# Fitting an antibody Fv to a Corallincola Hpt domain-containing protein

The site on this Hpt domain-containing protein from Corallincola posed a mixed chemical problem. Its helices put leucines beside small polar residues, and acidic side chains near an arginine, so a binder had to cover nonpolar surface while accommodating both charges.

Target: MNTSCLSEETLEKLLADTGIALWPQLRTCFIDEAQSRVEALSNCSNDRQLLLRESHTLCTSGATFGAIVLSECAGRIEGLALAGSPEEINELIAQLERLWQQTQSELLAYQPKEP

Starting Fv: VH: EVKLEESGGGLVQPGGSMKLSCAASGFPFGLFPMDWVRQSPEKGLEWVAEIRSKADNYAIHYAESVKGRFTVSRDDSKSSVYLQMNSLRAEDTGIYYCSGIQYFYWGQGTLVTVSA VL: QVVLTQSPGIMSASPGEKVTITCSASSSVSSIYWFQQKPGTSPKLWIYSTSNLESGVPARFRGSGSGTSYSLTISRMEAEDAATYYCQQHSSYPVTFGGGTKLEIK

Structure prediction before any mutation:
């Protein structure tokens, strides 16, 4: 099986008390927020405070919504935001953009199962 | 089912104070920003305030017209959001809604009337 | 702040007529939400992220647009579509709404 960008276990826990009927709304909210943060990071040339803030929030929200691969990449950007090399940060942002496209596709395709 | 229920509205004199509450259920409340939106015949729908989730460090944003007078807060353990309104003015009169899950859900609203 | 200008402010349409309501933004936004409101009720999300119909919204509704120009279209007006429609942006703070379009049935 291909390696997923999503943790199904995390998604199942997220949906456990609400049931699966809210998934379209929850997914829409996360996708819109994540898209905005990925765009901010992509346009964030030398603003290290913005890099720190946007990557921290994306790391945290990604982990909550089961987007674990995206979250890990955002966490690496967060770790470098204040003092990391611009070259390494830019490479991670490019990786984040690719991972975001994959993550978004998987979120849109995810079909929750009743617990 | 998602439910949002506002309470705390009523009649108040200019310069007075009032606290609105919104009780939420049926969704993972702590994961989402919550908003207050008001409506009057003169101004239509007007966004008032938003409090972000824990993931955003509970960041708060206000409409310019209410900054310094209104305070939004939340209690994730009670699935509730609040609006403390001070120094009320006649132009604050309207129906106050809470809204969640990126405006997918709205309460029924609570009427605030600011009149001498 | 982003000012949303809806046009027309009020209109009437006969059953079966095509209806178009526009929402113009003073600066570019990433998407627009549309809300339907009937008298005595709270606003109800109708179209999200510019073009996605919320659950239970009839297929005769369509949302479209990009940048600064957005629209809500009803392919064939029905009596139940009479309501006030508001556009909204939350791409930037402050969140703003259009002034509304009151749609009446003839």
């Amino acid at each position: 099986m291909n390696t997923s960008c999503l943790s199904e276990e995390t998604l199942e826990k997220l949906l456990a008390d609400t049931g699966i009927a809210l998934w379209p709304q929850l997914r829409t909210c996360f996708i819109d927020e994540a898209q905005s943060r990925v765009e901010a990071l992509s346009n964030c040339s030398n603003d290290r405070q913005l890099l720190l803030r946007e990557s921290h929030t994306l790391c945290t929200s990604g982990a909550t919504f089961g987007a674990i691969v995206l979250s890990e990449c955002a966490g690496r950007i967060e770790g470098l935001a204040l003092a990391g090399s611009p070259e390494e940060i830019n490479e991670l942002i490019a990786q984040l953009e690719r991972l975001w496209q994959q993550t978004q596709s998987e979120l849109l395709a995810y079909q929750p199962k009743e617990p | 089912e998602v439910k949002l229920e506002e309470s705390g509205g009523g009649l108040v004199q200019p310069g007075g104070s009032m606290k609105l509450s919104c009780a939420a259920s049926g969704f993972p409340f702590g994961l989402f920003p919550m908003d207050w939106v008001r409506q009057s015949p003169e101004k239509g729908l007007e966004w008032v305030a938003e409090i972000r989730s824990k993931a955003d460090n509970y960041a708060i944003h206000y409409a310019e017209s209410v900054k310094g007078r209104f305070t939004v807060s939340r209690d994730d353990s009670k699935s509730s959001v609040y609006l403390q309104m001070n120094s009320l003015r006649a132009e604050d009169t309207g129906i106050y809604y809470c809204s969640g899950i990126q405006y997918f859900y709205w309460g029924q609203g609570t009427l605030v009337t600011v009149s001498a | 702040q982003v000012v949303l200008t809806q046009s027309p402010g009020i209109m009437s349409a006969s059953p079966g007529e095509k209806v178009t309501i526009t929402c113009s933004a003073s600066s570019s936004v990433s998407s627009i939400y549309w809300f339907q409101q009937k008298p005595g009720t709270s606003p109800k999300l109708w179209i999200y992220s510019t073009s996605n119909l919320e659950s239970g919204v009839p297929a005769r509704f369509r949302g479209s647009g990009s940048g600064t120009s957005y629209s809500l279209t009803i392919s064939r007006m029905e009596a139940e579509d009479a309501a006030t429609y508001y556009c909204q942006q939350h791409s930037s703070y402050p969140v703003t709404f259009g002034g509304g379009t009151k749609l009446e049935i003839k």

All structures and binding effects here came from computation, not experiment. Binder residues are marked HC (heavy chain) or LC (light chain), and unmarked residues are the target's. Numbering is sequential along each chain.

## Round 1: HC phenylalanine 32 to leucine, HC glutamine 102 to phenylalanine

These mutations were predicted to boost binding and were carried forward as the current lead. In CDR-H1, HC Leu32 kept the contact with Leu26 but lost Cys29. In CDR-H3, HC Phe102 stayed against Cys29 and traded a hydrogen bond to Asp32 for contact with Glu33. New hydrogen bonds from LC Ser30 to Glu39 and LC Tyr33 to Asp32 may have offset the loss of HC Asp56's links to Arg37 and Thr57.

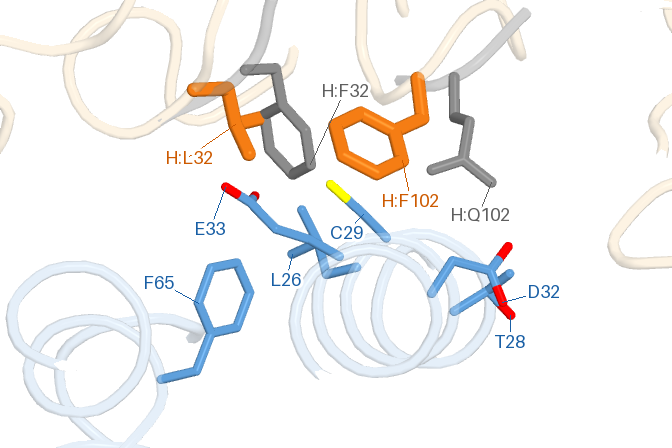
HC phenylalanine 32 to leucine and HC glutamine 102 to phenylalanine, with old side chains gray, new ones orange, and target residues including Leu26, Cys29 and Glu33 blue. In every panel, a dashed line is a polar contact in that particular model; a bond that most other predictions lack is treated as absent in the text.

## Round 2: HC alanine 55 to leucine

Predicted affinity fell with this CDR-H2 mutation. Alanine had only grazed His56, Thr60 and Thr64, whereas leucine rested against Thr64. HC Asp56 regained its salt bridge to Arg37, but HC Arg52 also approached that positive charge, a possible cost.

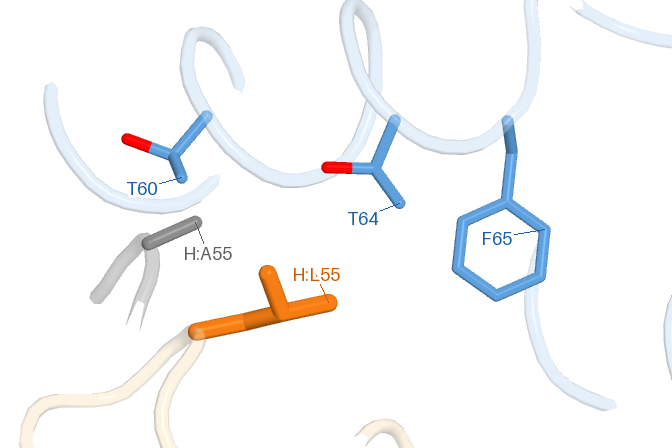
HC alanine 55 to leucine, beside Thr60, Thr64 and Phe65.

## Round 3: HC leucine 31 to phenylalanine, HC phenylalanine 102 to isoleucine

This pair was expected to hurt binding badly. In the current lead, HC Leu31 touched Thr64, and HC Phe102 covered Cys29 and Glu33. The variant could not be placed reliably, leaving the cause unresolved.

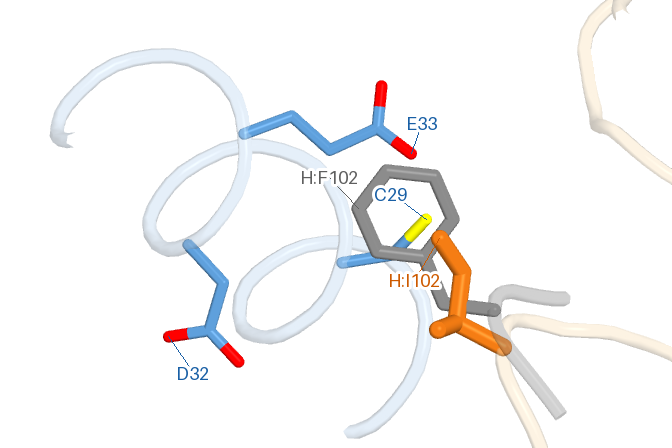
HC phenylalanine 102 to isoleucine, near Cys29, Asp32 and Glu33.

## Round 4: HC tyrosine 105 to lysine, LC serine 91 to histidine

By the model, this variant was far less likely to bind. HC Tyr105 had hydrogen-bonded to Gln25, and LC Ser91 in CDR-L3 had shared a backbone hydrogen bond with Arg37. Either link might have suffered, but no dependable complex emerged.

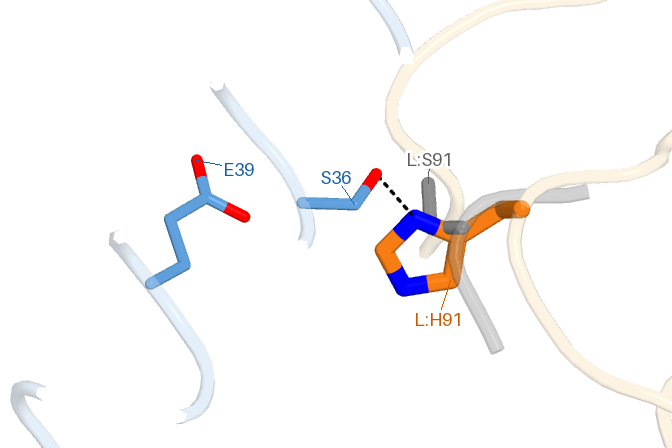
LC serine 91 to histidine, near Ser36 and Glu39.

## Round 5: HC phenylalanine 104 to asparagine, LC serine 91 to aspartate

Together these were predicted to be very damaging, and the binding geometry became uncertain. Asparagine removed the CDR-H3 ring that had lain against Gln25 and Thr28, while aspartate added charge where LC Ser91 had met Arg37. Lost packing was one plausible cause.

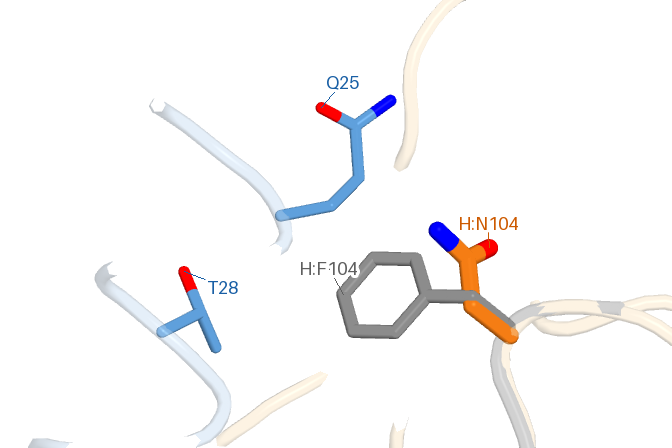
HC phenylalanine 104 to asparagine, overlaid on the earlier design's pose beside Gln25 and Thr28.

## Round 6: HC aspartate 56 to leucine, LC serine 91 to glutamine

Predicted affinity fell steeply, with no trustworthy placement. Leucine's side chain could not reproduce the hydrogen bond from HC Asp56 to the target's His56. LC Ser91 had again changed alongside another residue, so its own importance stayed unknown.

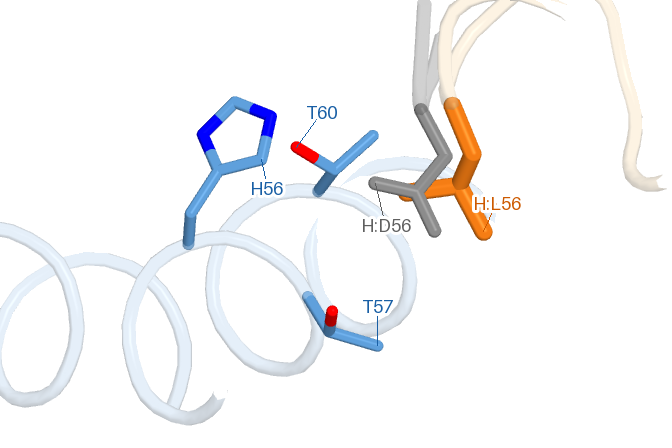
HC aspartate 56 to leucine, near His56, Thr57 and Thr60.

## Round 7: HC phenylalanine 102 to glutamine, LC tyrosine 48 to histidine

This combination was predicted to boost binding greatly and became the current lead. The restored HC Gln102 left Glu33, lay against Cys29 and Asp32, and hydrogen-bonded to Asp32, as suits an amide beside a carboxylate. In the framework, LC His48 only brushed Thr28, where tyrosine had packed.

HC Leu32 reached Cys29 and HC Ala55 gained a backbone hydrogen bond to Thr57, while LC hydrogen bonds to Asp32 and Glu39 disappeared. Neither mutation could be credited alone.

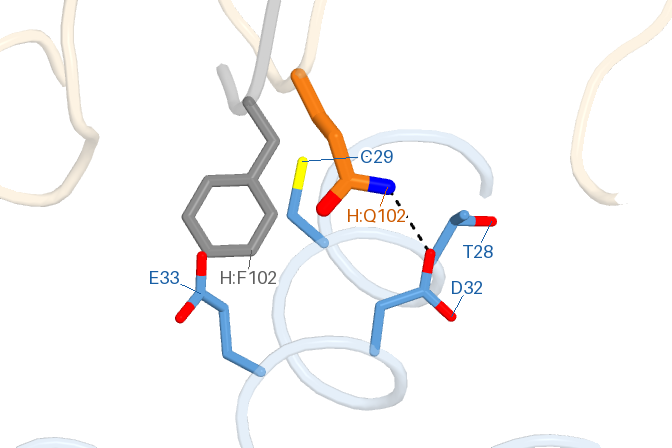
HC phenylalanine 102 to glutamine, near Cys29, Asp32 and Glu33.

## Round 8: LC histidine 90 to serine

This CDR-L3 mutation was predicted to diminish binding. Histidine had made no consistent target contact, and serine scarcely reached Ser36, suggesting an indirect effect. LC hydrogen bonds to Asp32 and Glu39 returned, but HC Leu32 lost Cys29, HC Ala55 lost Thr57, and HC Asp56 lost its salt bridge to Arg37.

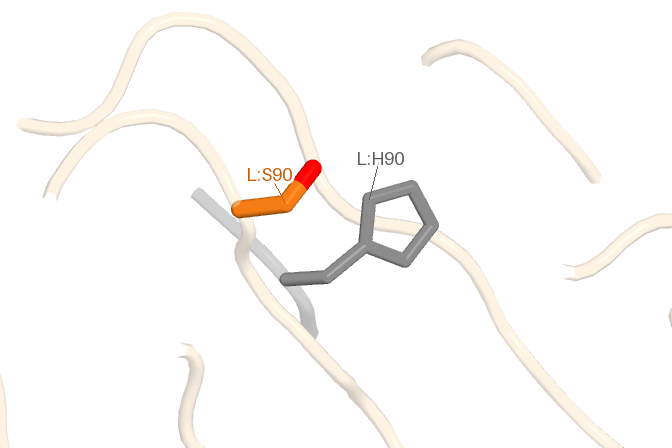
LC histidine 90 to serine, with no target residue close enough to draw.

## Round 9: HC arginine 52 to lysine, HC glutamine 102 to histidine

The two mutations were expected to hurt considerably. HC Lys52 preserved the CDR-H2 salt bridge to Glu33. HC His102 stayed on Cys29 but moved its packing and hydrogen bond from Asp32 to Glu33. HC Glu50 also came near Glu33, a possible repulsion, although LC Tyr33 and LC His90 gained hydrogen bonds to Asp32.

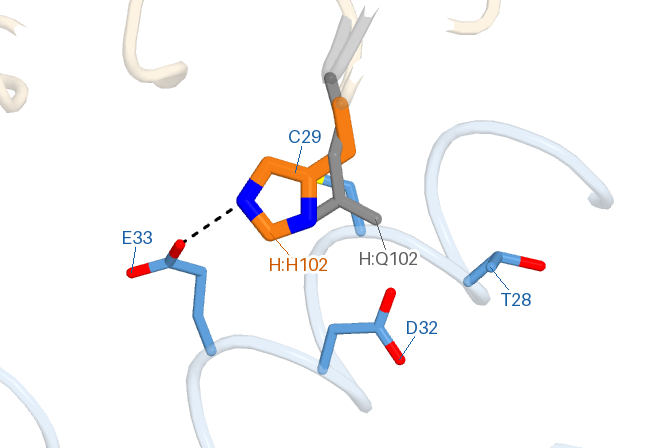
HC glutamine 102 to histidine, near Cys29, Asp32 and Glu33.

## Round 10: HC arginine 52 to lysine, HC glutamine 102 to lysine

With both lysines, the design was less likely to bind, by the model. HC Lys52 still paired with Glu33, and HC Lys102 kept Cys29 but left Asp32 for its own salt bridge to Glu33. HC Glu50 again approached that acid. The added ion pair apparently did not repay the other changes.

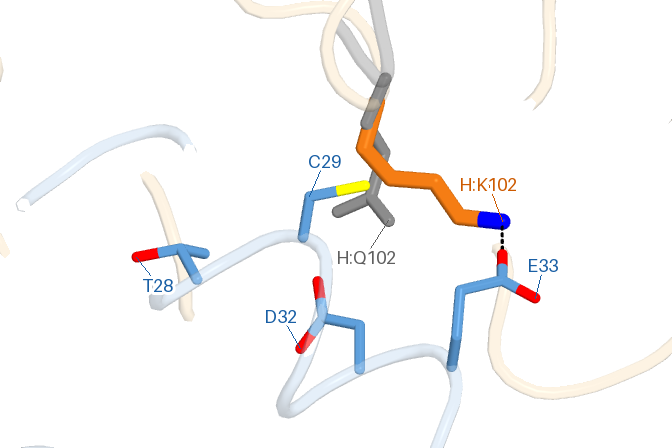
HC glutamine 102 to lysine, near Cys29, Asp32 and Glu33.

## Round 11: HC proline 28 to alanine, HC phenylalanine 104 to arginine

Predicted affinity fell sharply, and no reliable arrangement was found. HC Pro28 in CDR-H1 had nestled against Thr18 and Leu26. Alanine may have loosened that loop, and arginine may have been a poor substitute for the ring on Gln25 and Thr28.

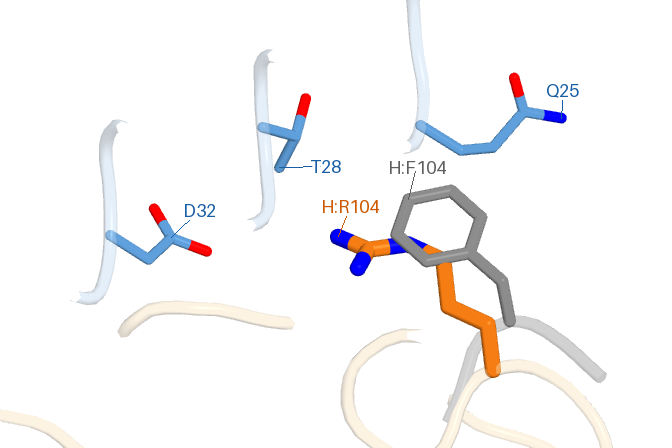
HC phenylalanine 104 to arginine, near Gln25, Thr28 and Asp32.

## Round 12: HC proline 28 to tyrosine, HC alanine 55 to threonine

These larger residues were predicted to be severely damaging. They replaced compact ones, HC Pro28 against Thr18 and Leu26, and HC Ala55 against Thr57 and Thr60. Crowding was conceivable, but the complex was too uncertain to show it.

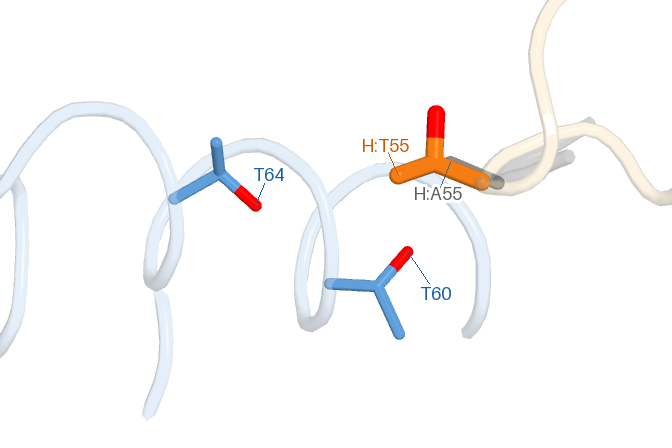
HC alanine 55 to threonine, beside Thr60 and Thr64.

## Round 13: HC arginine 52 to lysine

Alone, this mutation was predicted to diminish binding. Both residues formed a salt bridge with Glu33 and sat near Arg37, so the contacts did not explain the difference. Arginine's broader, planar charged group may have engaged the carboxylate better.

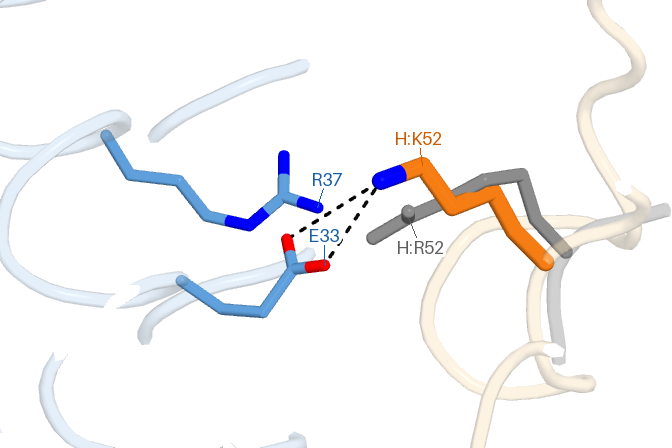
HC arginine 52 to lysine, near Glu33 and Arg37.

## Round 14: HC isoleucine 101 to tyrosine, LC tyrosine 33 to asparagine

The model made this variant much less likely to bind and could not settle its position. HC Ile101 had packed against Leu22 and Gln25, while LC Tyr33 in CDR-L1 had skimmed Thr28 and Asp32. The new CDR-H3 ring may have been too bulky, though it was never tested alone.

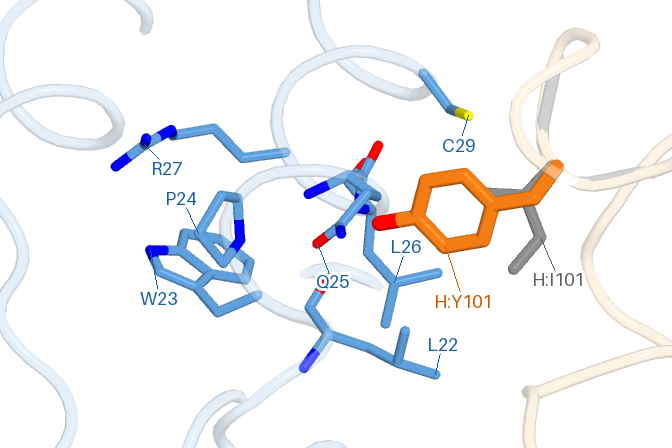
HC isoleucine 101 to tyrosine, overlaid on the earlier design's pose near Leu22, Gln25 and Leu26.

## Round 15: HC alanine 55 to leucine

This mutation was predicted to be advantageous and joined the current lead. Leucine exchanged alanine's Thr60 contact and backbone hydrogen bond to Thr57 for packing against Ser61 and Thr64.

In round 2, with HC Phe102 and LC Tyr48 present, the same leucine had reached only Thr64 and lowered predicted affinity. Its value therefore seemed to depend on how the rest of the Fv sat.

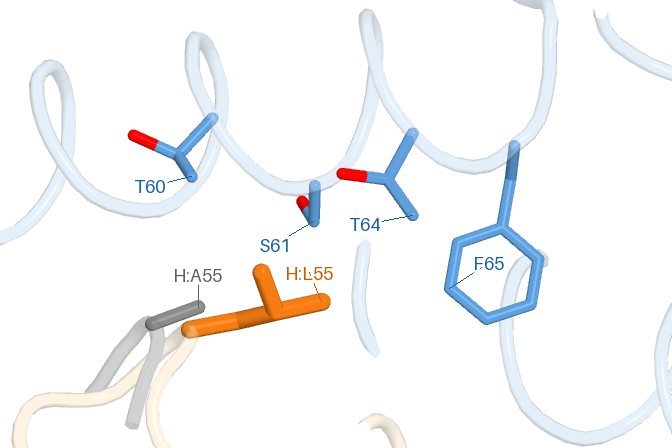
HC alanine 55 to leucine, near Thr60, Ser61 and Thr64.

## Round 16: HC phenylalanine 104 to leucine

This single mutation was expected to hurt greatly, and it left no credible binding geometry. Since leucine is also nonpolar, the contact with Gln25 and Thr28 probably needed the ring's size or flat face, consistent with rounds 5 and 11.

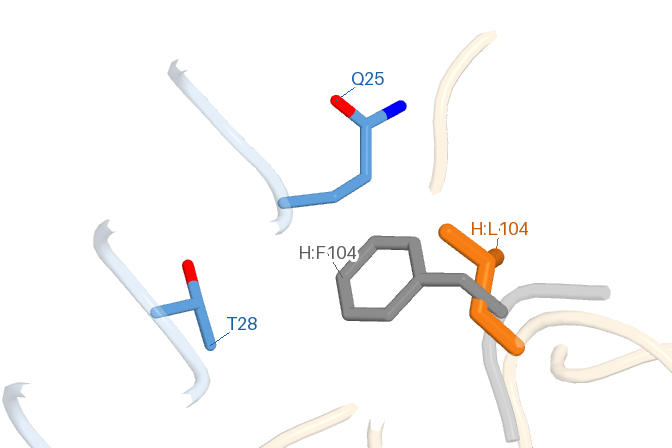
HC phenylalanine 104 to leucine, beside Gln25 and Thr28.

## Round 17: HC proline 28 to isoleucine, HC glutamine 102 to asparagine

Predicted affinity fell far below the current lead's. HC Ile28 kept Thr18 but exchanged Leu26 for Asp17. HC Asn102 retained Cys29 and lost Asp32, perhaps because its amide had shorter reach. New contacts from HC Ile101 to Cys29 and LC Tyr33 to Asp32 apparently did not compensate.

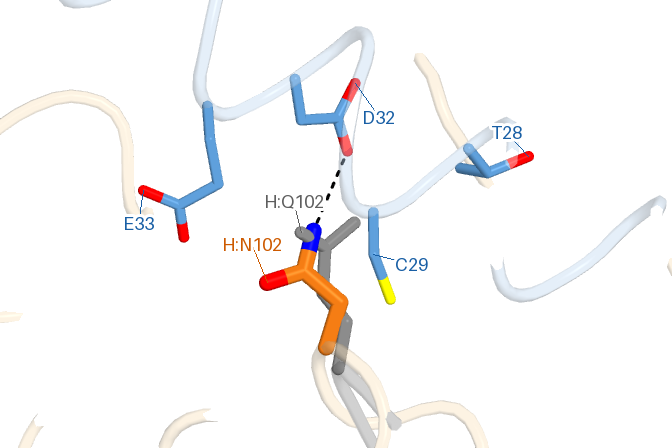
HC glutamine 102 to asparagine, near Cys29, Asp32 and Glu33.

## The final design and what the target favored

The best design came from round 15 and was predicted to bind far better than the start. It carried HC phenylalanine 32 to leucine, HC alanine 55 to leucine and LC tyrosine 48 to histidine.

Final Fv: VH: EVKLEESGGGLVQPGGSMKLSCAASGFPFGLLPMDWVRQSPEKGLEWVAEIRSKLDNYAIHYAESVKGRFTVSRDDSKSSVYLQMNSLRAEDTGIYYCSGIQYFYWGQGTLVTVSA VL: QVVLTQSPGIMSASPGEKVTITCSASSSVSSIYWFQQKPGTSPKLWIHSTSNLESGVPARFRGSGSGTSYSLTISRMEAEDAATYYCQQHSSYPVTFGGGTKLEIK

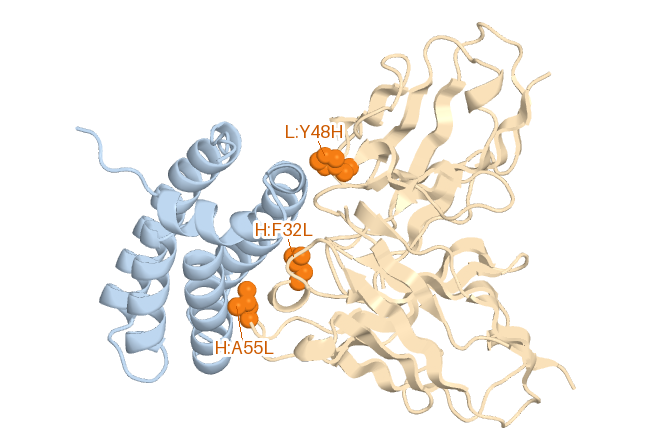
The final complex, with the target pale blue, the binder pale orange and side chains that differ from the start as orange spheres.

The predictions favored an interface carried by the heavy chain. Nonpolar HC Val2, HC Pro28, HC Leu32 and HC Ile101 covered the patch from Thr18 to Cys29, while HC Leu31 and HC Leu55 met Thr64. Polar links ran from HC Tyr105 to Gln25, HC Gln102 to Asp32, HC Arg52 to Glu33, and HC Asp56 to Arg37 and Thr57.

Single mutations gave the clearest predicted preferences: an aromatic ring at HC 104, arginine over lysine at HC 52, histidine over serine at LC 90 and, in the later background only, leucine at HC 55. Paired mutations suggested, less firmly, keeping proline at HC 28 and an amide long enough to reach Asp32 at HC 102. Once those were in place, the predictions disfavored trading heavy-chain contacts for light-chain hydrogen bonds, and they penalized even conservative substitutions at HC 52 and HC 104.